Binder design against a Pseudomonadota AAA+ ATPase domain

The site on this AAA+ ATPase domain-containing protein from Pseudomonadota posed a problem of mixed chemistry. Its largely helical surface interleaves arginines and acidic residues with a phenylalanine, leucines and small nonpolar side chains. A binder has to cover the greasy parts while leaving the neighboring charges with either water or a suitable partner.

Target sequence: MIPSEALRKRAEALHLHGLLAHWSELAECVWVEPLLTWEETERARRSLERRLAEAHIGRFKPLADFDWDWPEQCDRTAISELMSLEFLKSASNAILVGASGLGKSTIARNIAHRAVLSGHTVLFTTAGQLLGDLAAIDSDSVLRRRLRHYAAPALLVIDEVGYLSYSNRHADLLFELINRRHECRSTLITTNRSFSEWSEVFPNAACTVALIDRLVHHAEIIAIKGESYRRKEAQERAEQRARKRRSTVGAAA

Starting binder, a 65-residue minibinder: SIAEIKEEYDIRRHALFRGFIAEQDRLEESGTATEEDFFRAALAKLRASDELLEEERRAIEEARR

Co-folded model of the target and the binder:
């Protein structure tokens, strides 16, 4: 019996032209499916490794360990919807807004990691690193290629927007990058400032308004309020130590 | 080829960016530009960017036929 049409489609997706040219000769060949599986697995592994390495996500606390009850206001449903990655399909953006220490970067890194695992290209950076990199480039052709680098990933995460005051050059570069990604790719931003406060850190009101317009055109904006996440983590560590002590006493009994 | 079309439009997008920067510089150097003049320049940039994107999409669709 020749291999199934399903197996043939898998060989086609792998571009195995020689195998396909001899497809009718594969009757009773039990090795065909294992071969396709090996090639698919290795292709997926290498793609994942490359995407992880290029994403620069860094270390982060998994969302499974995140206490969703700690922030005073946190739209868990909206964050869960972002974790579904549906916003990538429509090239929609997302903005996490809140004071420092409320878990915005942790949430953003988890979304980025989920996107990599799901087969998307991702780049995680801070606003300072991104704009410092672009602003240091003197060559116009190098700048064009570097802007393409930031414009290409399916998801670009720009952490800590509004942390520093920005020059006209920084504002223009950020505006241009967001504009190049508009309706083509998704951008996730974390910021400690509401959009009304961006006039305090961006030097040009017109460019700032245009930037915001492009960011929020198709966007989910999630506000996070509450006490410091750092204080919450300290409380959790203390509770874990208390539970461990109780468990040790119980085992001795 | 589709790759050649994408490269052509990347070059044109970058030229549009350079033109926007030059216009910003002109407005600043004039000494008479208003906030509304800067707004108008930004909106013109956005419109031009949208037109270029749509033109690229049409060119790619045509190349696939």
């Amino acid at each position: 019996m020749i291999p199934s049409e399903a197996l043939r489609k898998r060989a086609e997706a792998l571009h195995l032209h020689g195998l396909l040219a001899h497809w009718s000769e594969l009757a009773e060949c039990v090795w065909v499916e294992p071969l396709l599986t090996w090639e698919e697995t290795e292709r997926a592994r290498r793609s994942l490794e490359r995407r992880l390495a290029e994403a620069h996500i860094g270390r982060f606390k998994p969302l499974a360990d995140f206490d969703w009850d700690w922030p005073e206001q946190c739209d868990r449903t909206a964050i869960s919807e972002l974790m579904s990655l549906e916003f990538l399909k429509s090239a929609s953006n997302a903005i996490l807004v809140g004071a420092s220490g409320l878990g915005k970067s942790t949430i953003a890194r988890n979304i980025a990691h989920r996107a990599v695992l799901s087969g998307h290209t991702v780049l995680f950076t801070t606003a300072g690193q991104l704009l410092g990199d672009l602003a240091a480039i003197d060559s116009d052709s190098v700048l064009r290629r570097r802007l393409r680098h930031y414009a290409a990933p399916a998801l670009l995460v720009i952490d800590e927007v509004g942390y520093l005051s920005y020059s006209n050059r920084h504002a223009d570069l950020l505006f241009e990058l967001i504009n190049r990604r508009h309706e083509c790719r998704s951008t996730l931003i974390t910021t400690n400032r509401s959009f009304s406060e961006w006039s305090e850190v961006f030097p040009n009101a017109a460019c700032t308004v245009a930037l915001i317009d492009r960011l929020v055109h198709h966007a989910e904006i999630i506000a996070i309020k509450g006490e410091s996440y750092r204080r919450k983590e300290a409380q959790e560590r203390a509770e874990q130590r208390a539970r461990k002590r109780r468990s040790t006493v119980g085992a001795a009994a | 080829s589709i790759a050649e079309i994408k490269e052509e439009y990347d070059i044109r997008r970058h030229a549009l960016f350079r033109g926007f920067i030059a216009e910003q510089d002109r407005l600043e150097e004039s000494g008479t530009a208003t906030e509304e003049d800067f707004f108008r320049a930004a909106l013109a940039k956005l419109r031009a960017s949208d037109e270029l994107l749509e033109e690229e999409r049409r060119a790619i669709e045509e190349a696939r036929r």

All structures and effects described here came from computed models of the interface, and none was tested by experiment.

The binder met the target with two helices. The first ran from the target's R144 and R148 past D140 to D172, while the second crossed A206, F175 and R214 and reached the loop holding E183 and C184. Residues numbered 65 or below belong to the binder, and those numbered 140 or above to the target. Each mutant was compared with the parent sequence, meaning the best design up to that point.

1. L46→S changed a leucine in the second helix that lay against the target's F175 and R214 and hydrogen-bonded to R214 through its backbone. The mutant ranked higher and became the parent sequence. Serine kept the backbone bond and added hydrogen bonds to N179 and R214, while the binder's S49 lost its bond to N179. New contacts formed between F20 and D172, F38 and C207, and F39 and A210. A small polar side chain probably suited this partly polar spot and let the helices settle closer.

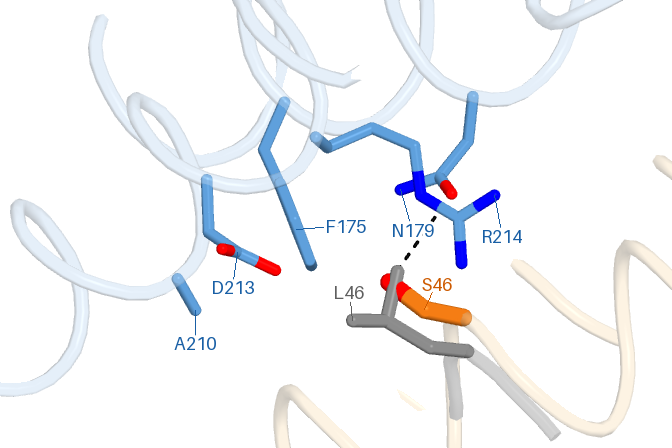
L46→S with the target's F175, N179, A210, D213 and R214, showing the old side chain in gray, the new one in orange and target residues in blue. Dashes in these pictures mark polar contacts in a single prediction; some don't hold up in repeat predictions, and the text doesn't count them.

2. D10→Q removed the charge from a first-helix aspartate that rested on R144 and formed salt bridges with R144 and R148. It scored far below the parent sequence. The binder could no longer be placed reliably, suggesting that a neutral amide was a poor substitute for a carboxylate beside these arginines.

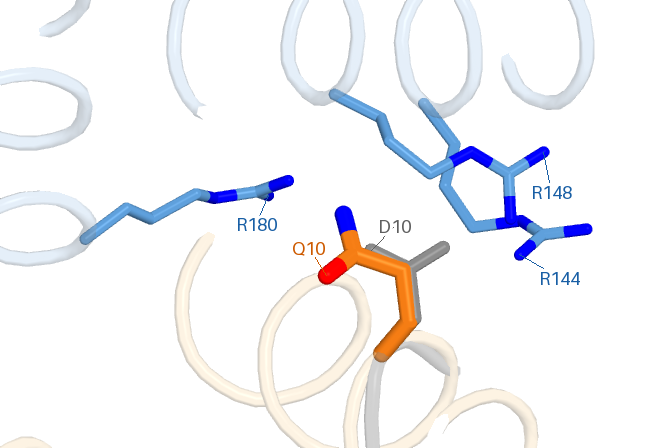
D10→Q laid onto the parent's pose, with the target's R144, R148 and R180.

3. E28→Y replaced a first-helix glutamate that hydrogen-bonded to the target's N168. The modelled interaction got much weaker. Tyrosine leaned on N168 without that bond, and the distant H14 lost its bond to the backbone of D140. The bulky ring may have shifted the whole helix.

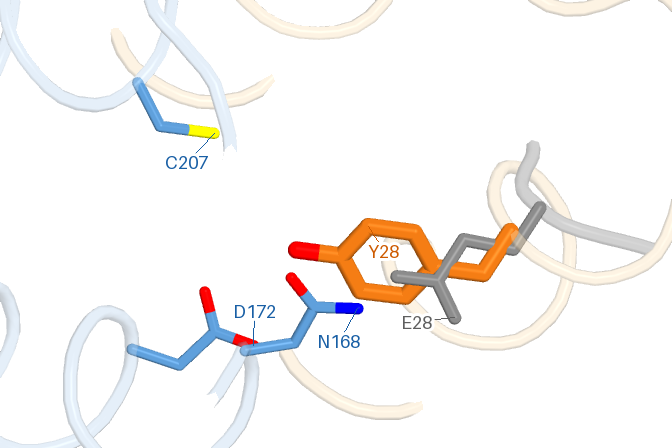
E28→Y near the target's N168, D172 and C207.

4. A42→E altered a second-helix alanine that sat against the target's F175. This was computed to be highly unfavorable, and no dependable binding arrangement emerged. A longer, charged side chain would probably be crowded and cut off from water in this nonpolar spot.

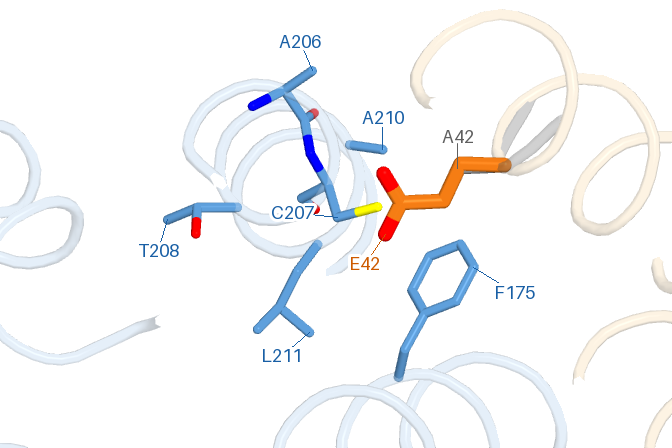
A42→E laid onto the parent's pose, with the target's F175, A206, C207, T208, A210 and L211.

5. Q24→S shortened a first-helix glutamine that only grazed D172 and C207. The mutant scored about level with the parent sequence, which was retained. Serine still brushed D172, and S49 lost a contact with N179. The glutamine had apparently contributed little.

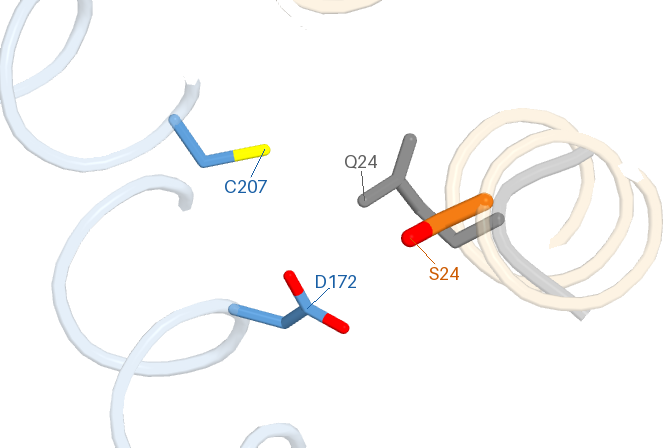
Q24→S beside the target's D172 and C207.

6. K45→A truncated a second-helix lysine that lay along F175 and formed a salt bridge with E176. The result was expected to be a much weaker binder. Alanine scarcely reached F175, and the contacts of F38 with C207 and S49 with N179 disappeared. Lysine seems to have done two jobs, covering the ring with its hydrocarbon stem and pairing with the acid at its tip.

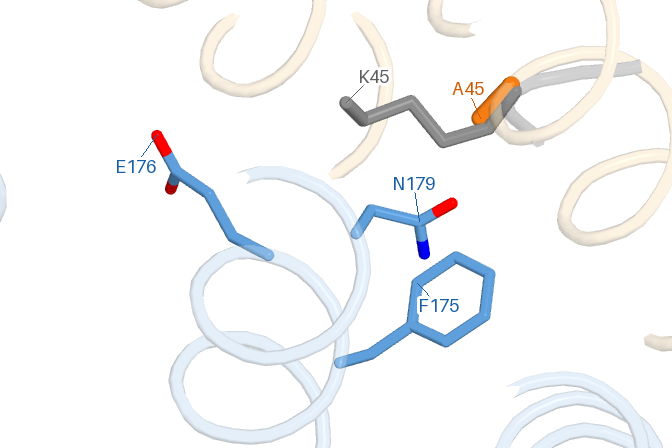
K45→A with the target's F175, E176 and N179.

7. R57→E reversed the charge of a second-helix arginine that hydrogen-bonded to the backbone of the target's E183. The mutant ranked far lower, and its position on the target became uncertain. Glutamate cannot donate that bond and may also have been repelled by the E183 side chain.

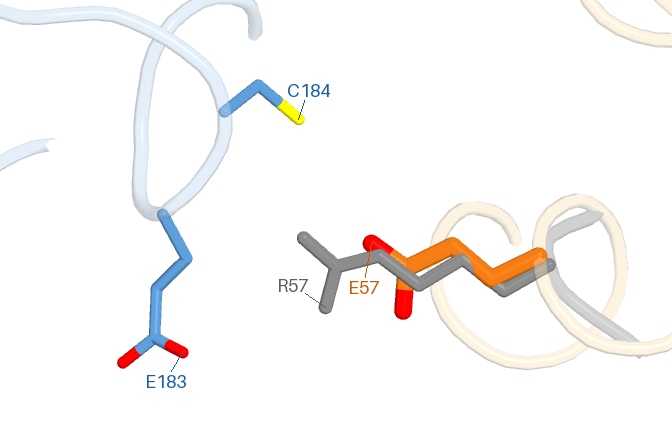
R57→E laid onto the parent's pose, near the target's E183 and C184.

8. D50→M exchanged the second-helix aspartate that formed a salt bridge with the target's R214. The mutation was computed to be strongly unfavorable. Methionine touched E183 instead, as did L53, while contacts were lost between D10 and R144, H14 and the D140 backbone, and F38 and C207. Nonpolar contact apparently could not make up for the missing charge pair.

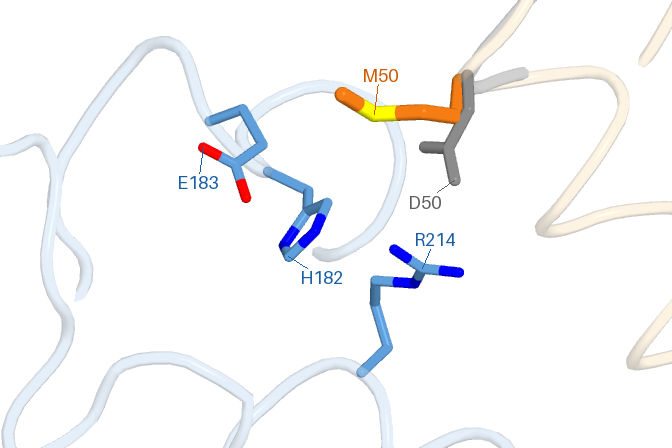
D50→M with the target's H182, E183 and R214.

9. R57→K put another basic residue in place of the arginine bonded to the E183 backbone. The ranking was essentially unchanged, and arginine stayed. Lysine made no lasting contact with the target, so the hydrogen bond appeared dispensable. Taken with the glutamate mutant, this suggested that the charge near E183 mattered more.

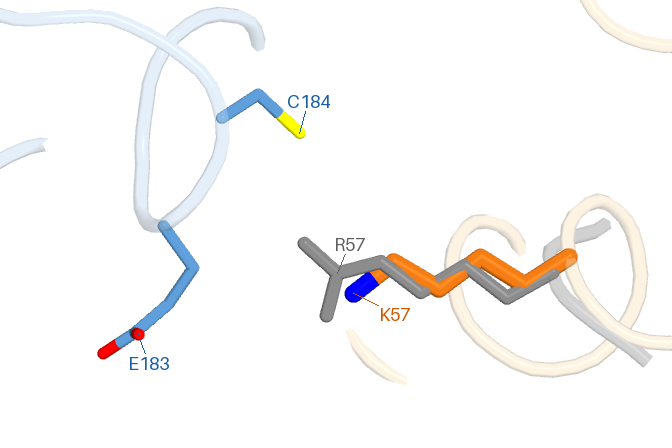
R57→K near the target's E183 and C184.

10. L53→F enlarged a second-helix leucine that rested against the target's C184. The modelled interaction weakened sharply. Phenylalanine still met C184, but R57 lost its bond to E183. Since lysine had done without that bond, its loss alone did not explain the result, and the rigid ring may simply have fitted the loop poorly.

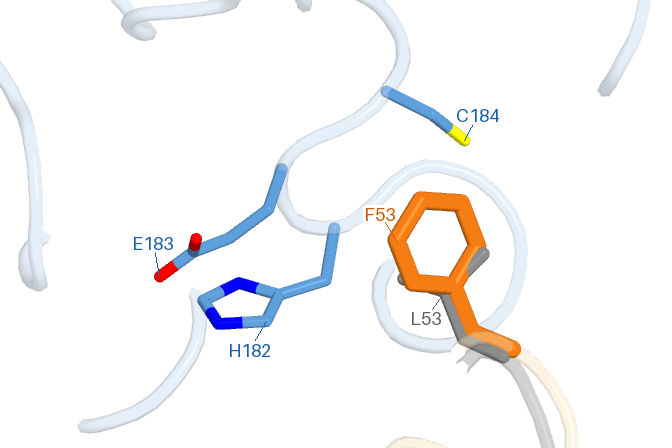
L53→F with the target's H182, E183 and C184.

11. R47→E reversed the charge of a second-helix arginine that had only marginal contact with the target's R214. This mutant scored far below the parent sequence and could not be docked with any certainty. The contacts did not explain this, although the added negative charge may have upset interactions within the binder.

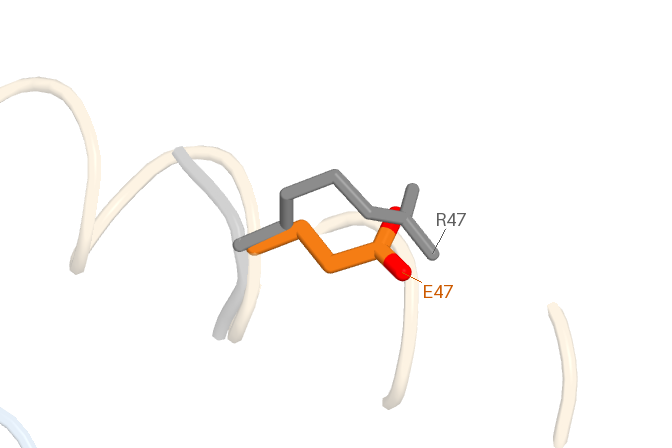
R47→E, with no target residue close enough to be drawn.

12. D50→P substituted proline for the aspartate paired with R214. The mutant was expected to be a far weaker binder. Proline had no persistent target contact, and although L53 gained one with E183, S46 lost hydrogen bonds to N179 and R214. As with methionine, the missing salt bridge was a likely cause, and proline may also have distorted the helix.

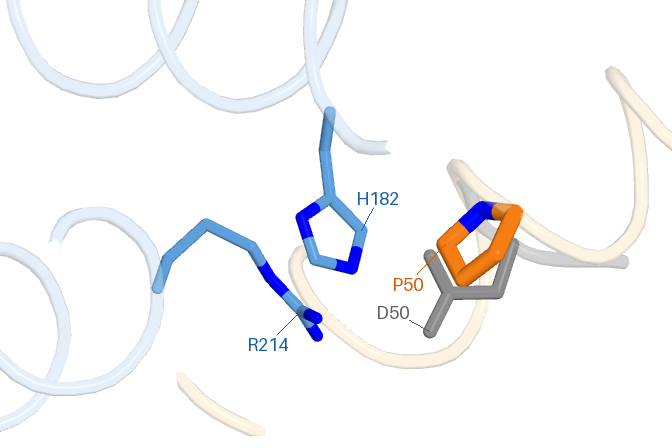
D50→P near the target's H182 and R214.

13. S46→W replaced the serine that hydrogen-bonded to N179 and R214. It ranked far below the parent sequence. Tryptophan spread over F175, A210, D213 and R214 but made none of those bonds, and contacts were lost between F17 and L173, F20 and D172, and A42 and F175. Serine had also outranked leucine here, which suggested that bulk at this position held the binder away from the surface.

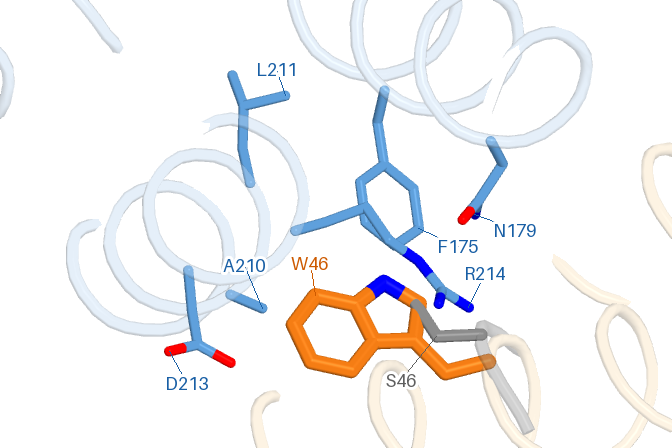
S46→W among the target's F175, N179, A210, L211, D213 and R214.

14. E7→R reversed the charge of a first-helix glutamate that formed salt bridges with R144 and R148. The modelled interaction became much weaker. The new arginine found no stable partner on the target, and F38 lost touch with C207. Two attractive pairings had probably given way to repulsion.

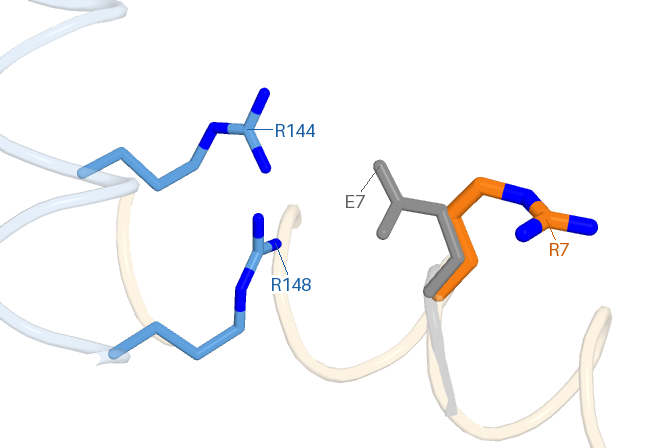
E7→R with the target's R144 and R148.

15. F39→R changed a second-helix phenylalanine that covered A206, V209 and A210. The mutation was computed to be roughly neutral and was not carried forward. Arginine only skimmed A206, and the contact between F38 and C207 was lost. The contacts did not explain why giving up this packing cost so little.

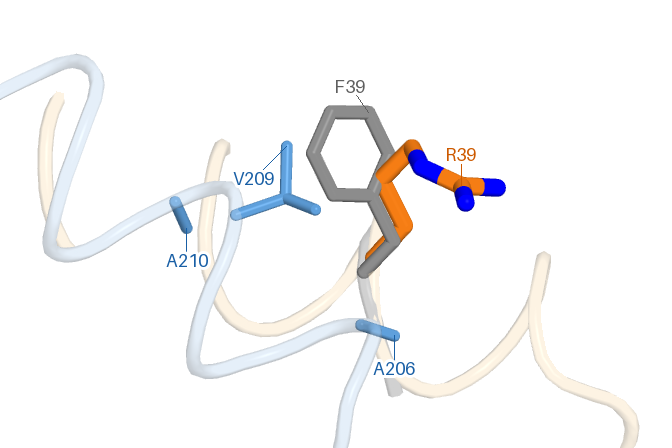
F39→R beside the target's A206, V209 and A210.

16. F17→R replaced a first-helix phenylalanine nestled against L147, L173 and E176. The mutant ranked far lower, with no trustworthy placement on the target. Even with E176 nearby, a charged group was probably ill suited to a space lined by leucines.

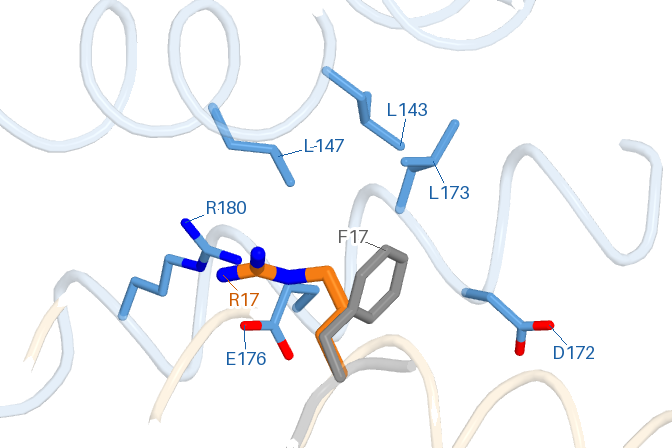
F17→R laid onto the parent's pose, with the target's L143, L147, D172, L173, E176 and R180.

17. E35→L made a second-helix glutamate nonpolar where it lightly touched A205 and A206. This was computed to be very unfavorable, and the models gave no reliable complex. Such faint contacts did not account for the result, though the glutamate may have helped stabilize the binder's own helix.

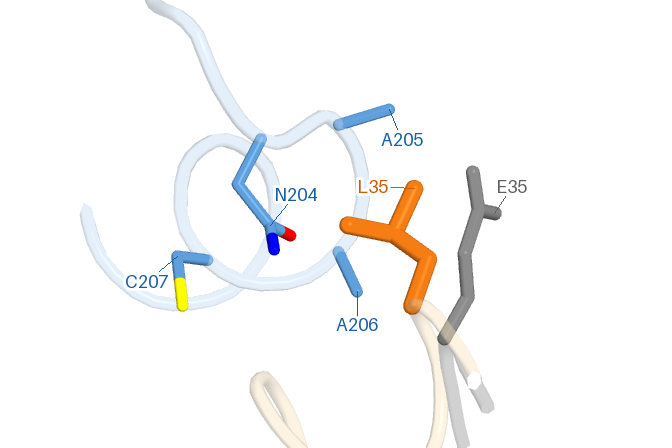
E35→L laid onto the parent's pose, with the target's N204, A205, A206 and C207.

18. Q24→K placed a positive charge where glutamine had grazed D172 and C207. The mutant scored above the parent sequence and replaced it. Lysine lay against both residues and formed a salt bridge with D172. F17 gained contact with D172 as F20 lost it, and E28 lost its bond to N168. Since neutral glutamine and serine had performed alike, the gain probably came from a charge long enough to reach D172.

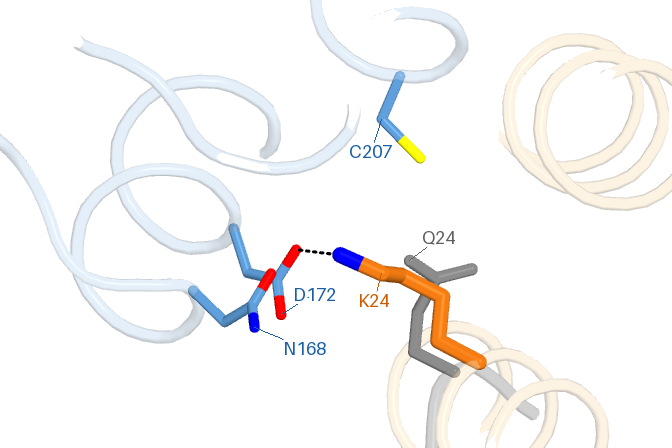
Q24→K with the target's N168, D172 and C207.

The best design overall carried L46→S + Q24→K. It ranked far higher than the starting binder, and its interface was predicted with confidence.

Final binder: SIAEIKEEYDIRRHALFRGFIAEKDRLEESGTATEEDFFRAALAKSRASDELLEEERRAIEEARR

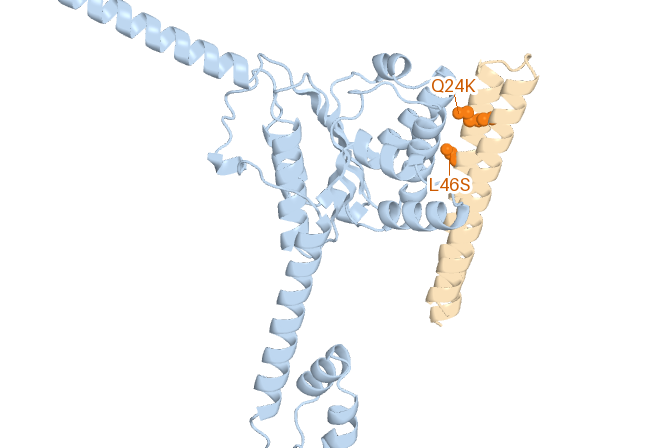
The final complex, with the target in pale blue, the binder in pale orange and the side chains that differ from the start as orange spheres.

The predictions favored a binder that answered the target's charges locally. That meant acids at binder positions 7 and 10 for R144 and R148, an acid at 50 for R214, and lysines at 24 and 45 for D172 and E176. Either arginine or lysine served at 57, near E183. The binder's H14 and R18 also engaged D140, but neither was varied.

Between these charges, the models favored close fit over added bulk: phenylalanine at 17 against L147 and L173, alanine at 42 against F175, a small hydrogen-bonding serine at 46 beside N179 and R214, and leucine at 53 against C184. Position 39 tolerated arginine as well as phenylalanine. The predictions argued against charge at 17 or 42, an acid at 57, aromatic rings at 28, 46 or 53, proline at 50, and removing the charge at 7, 10, 45 or 50. They also favored keeping E35 and R47, whose slight contact with the target understated the computed cost of replacing them.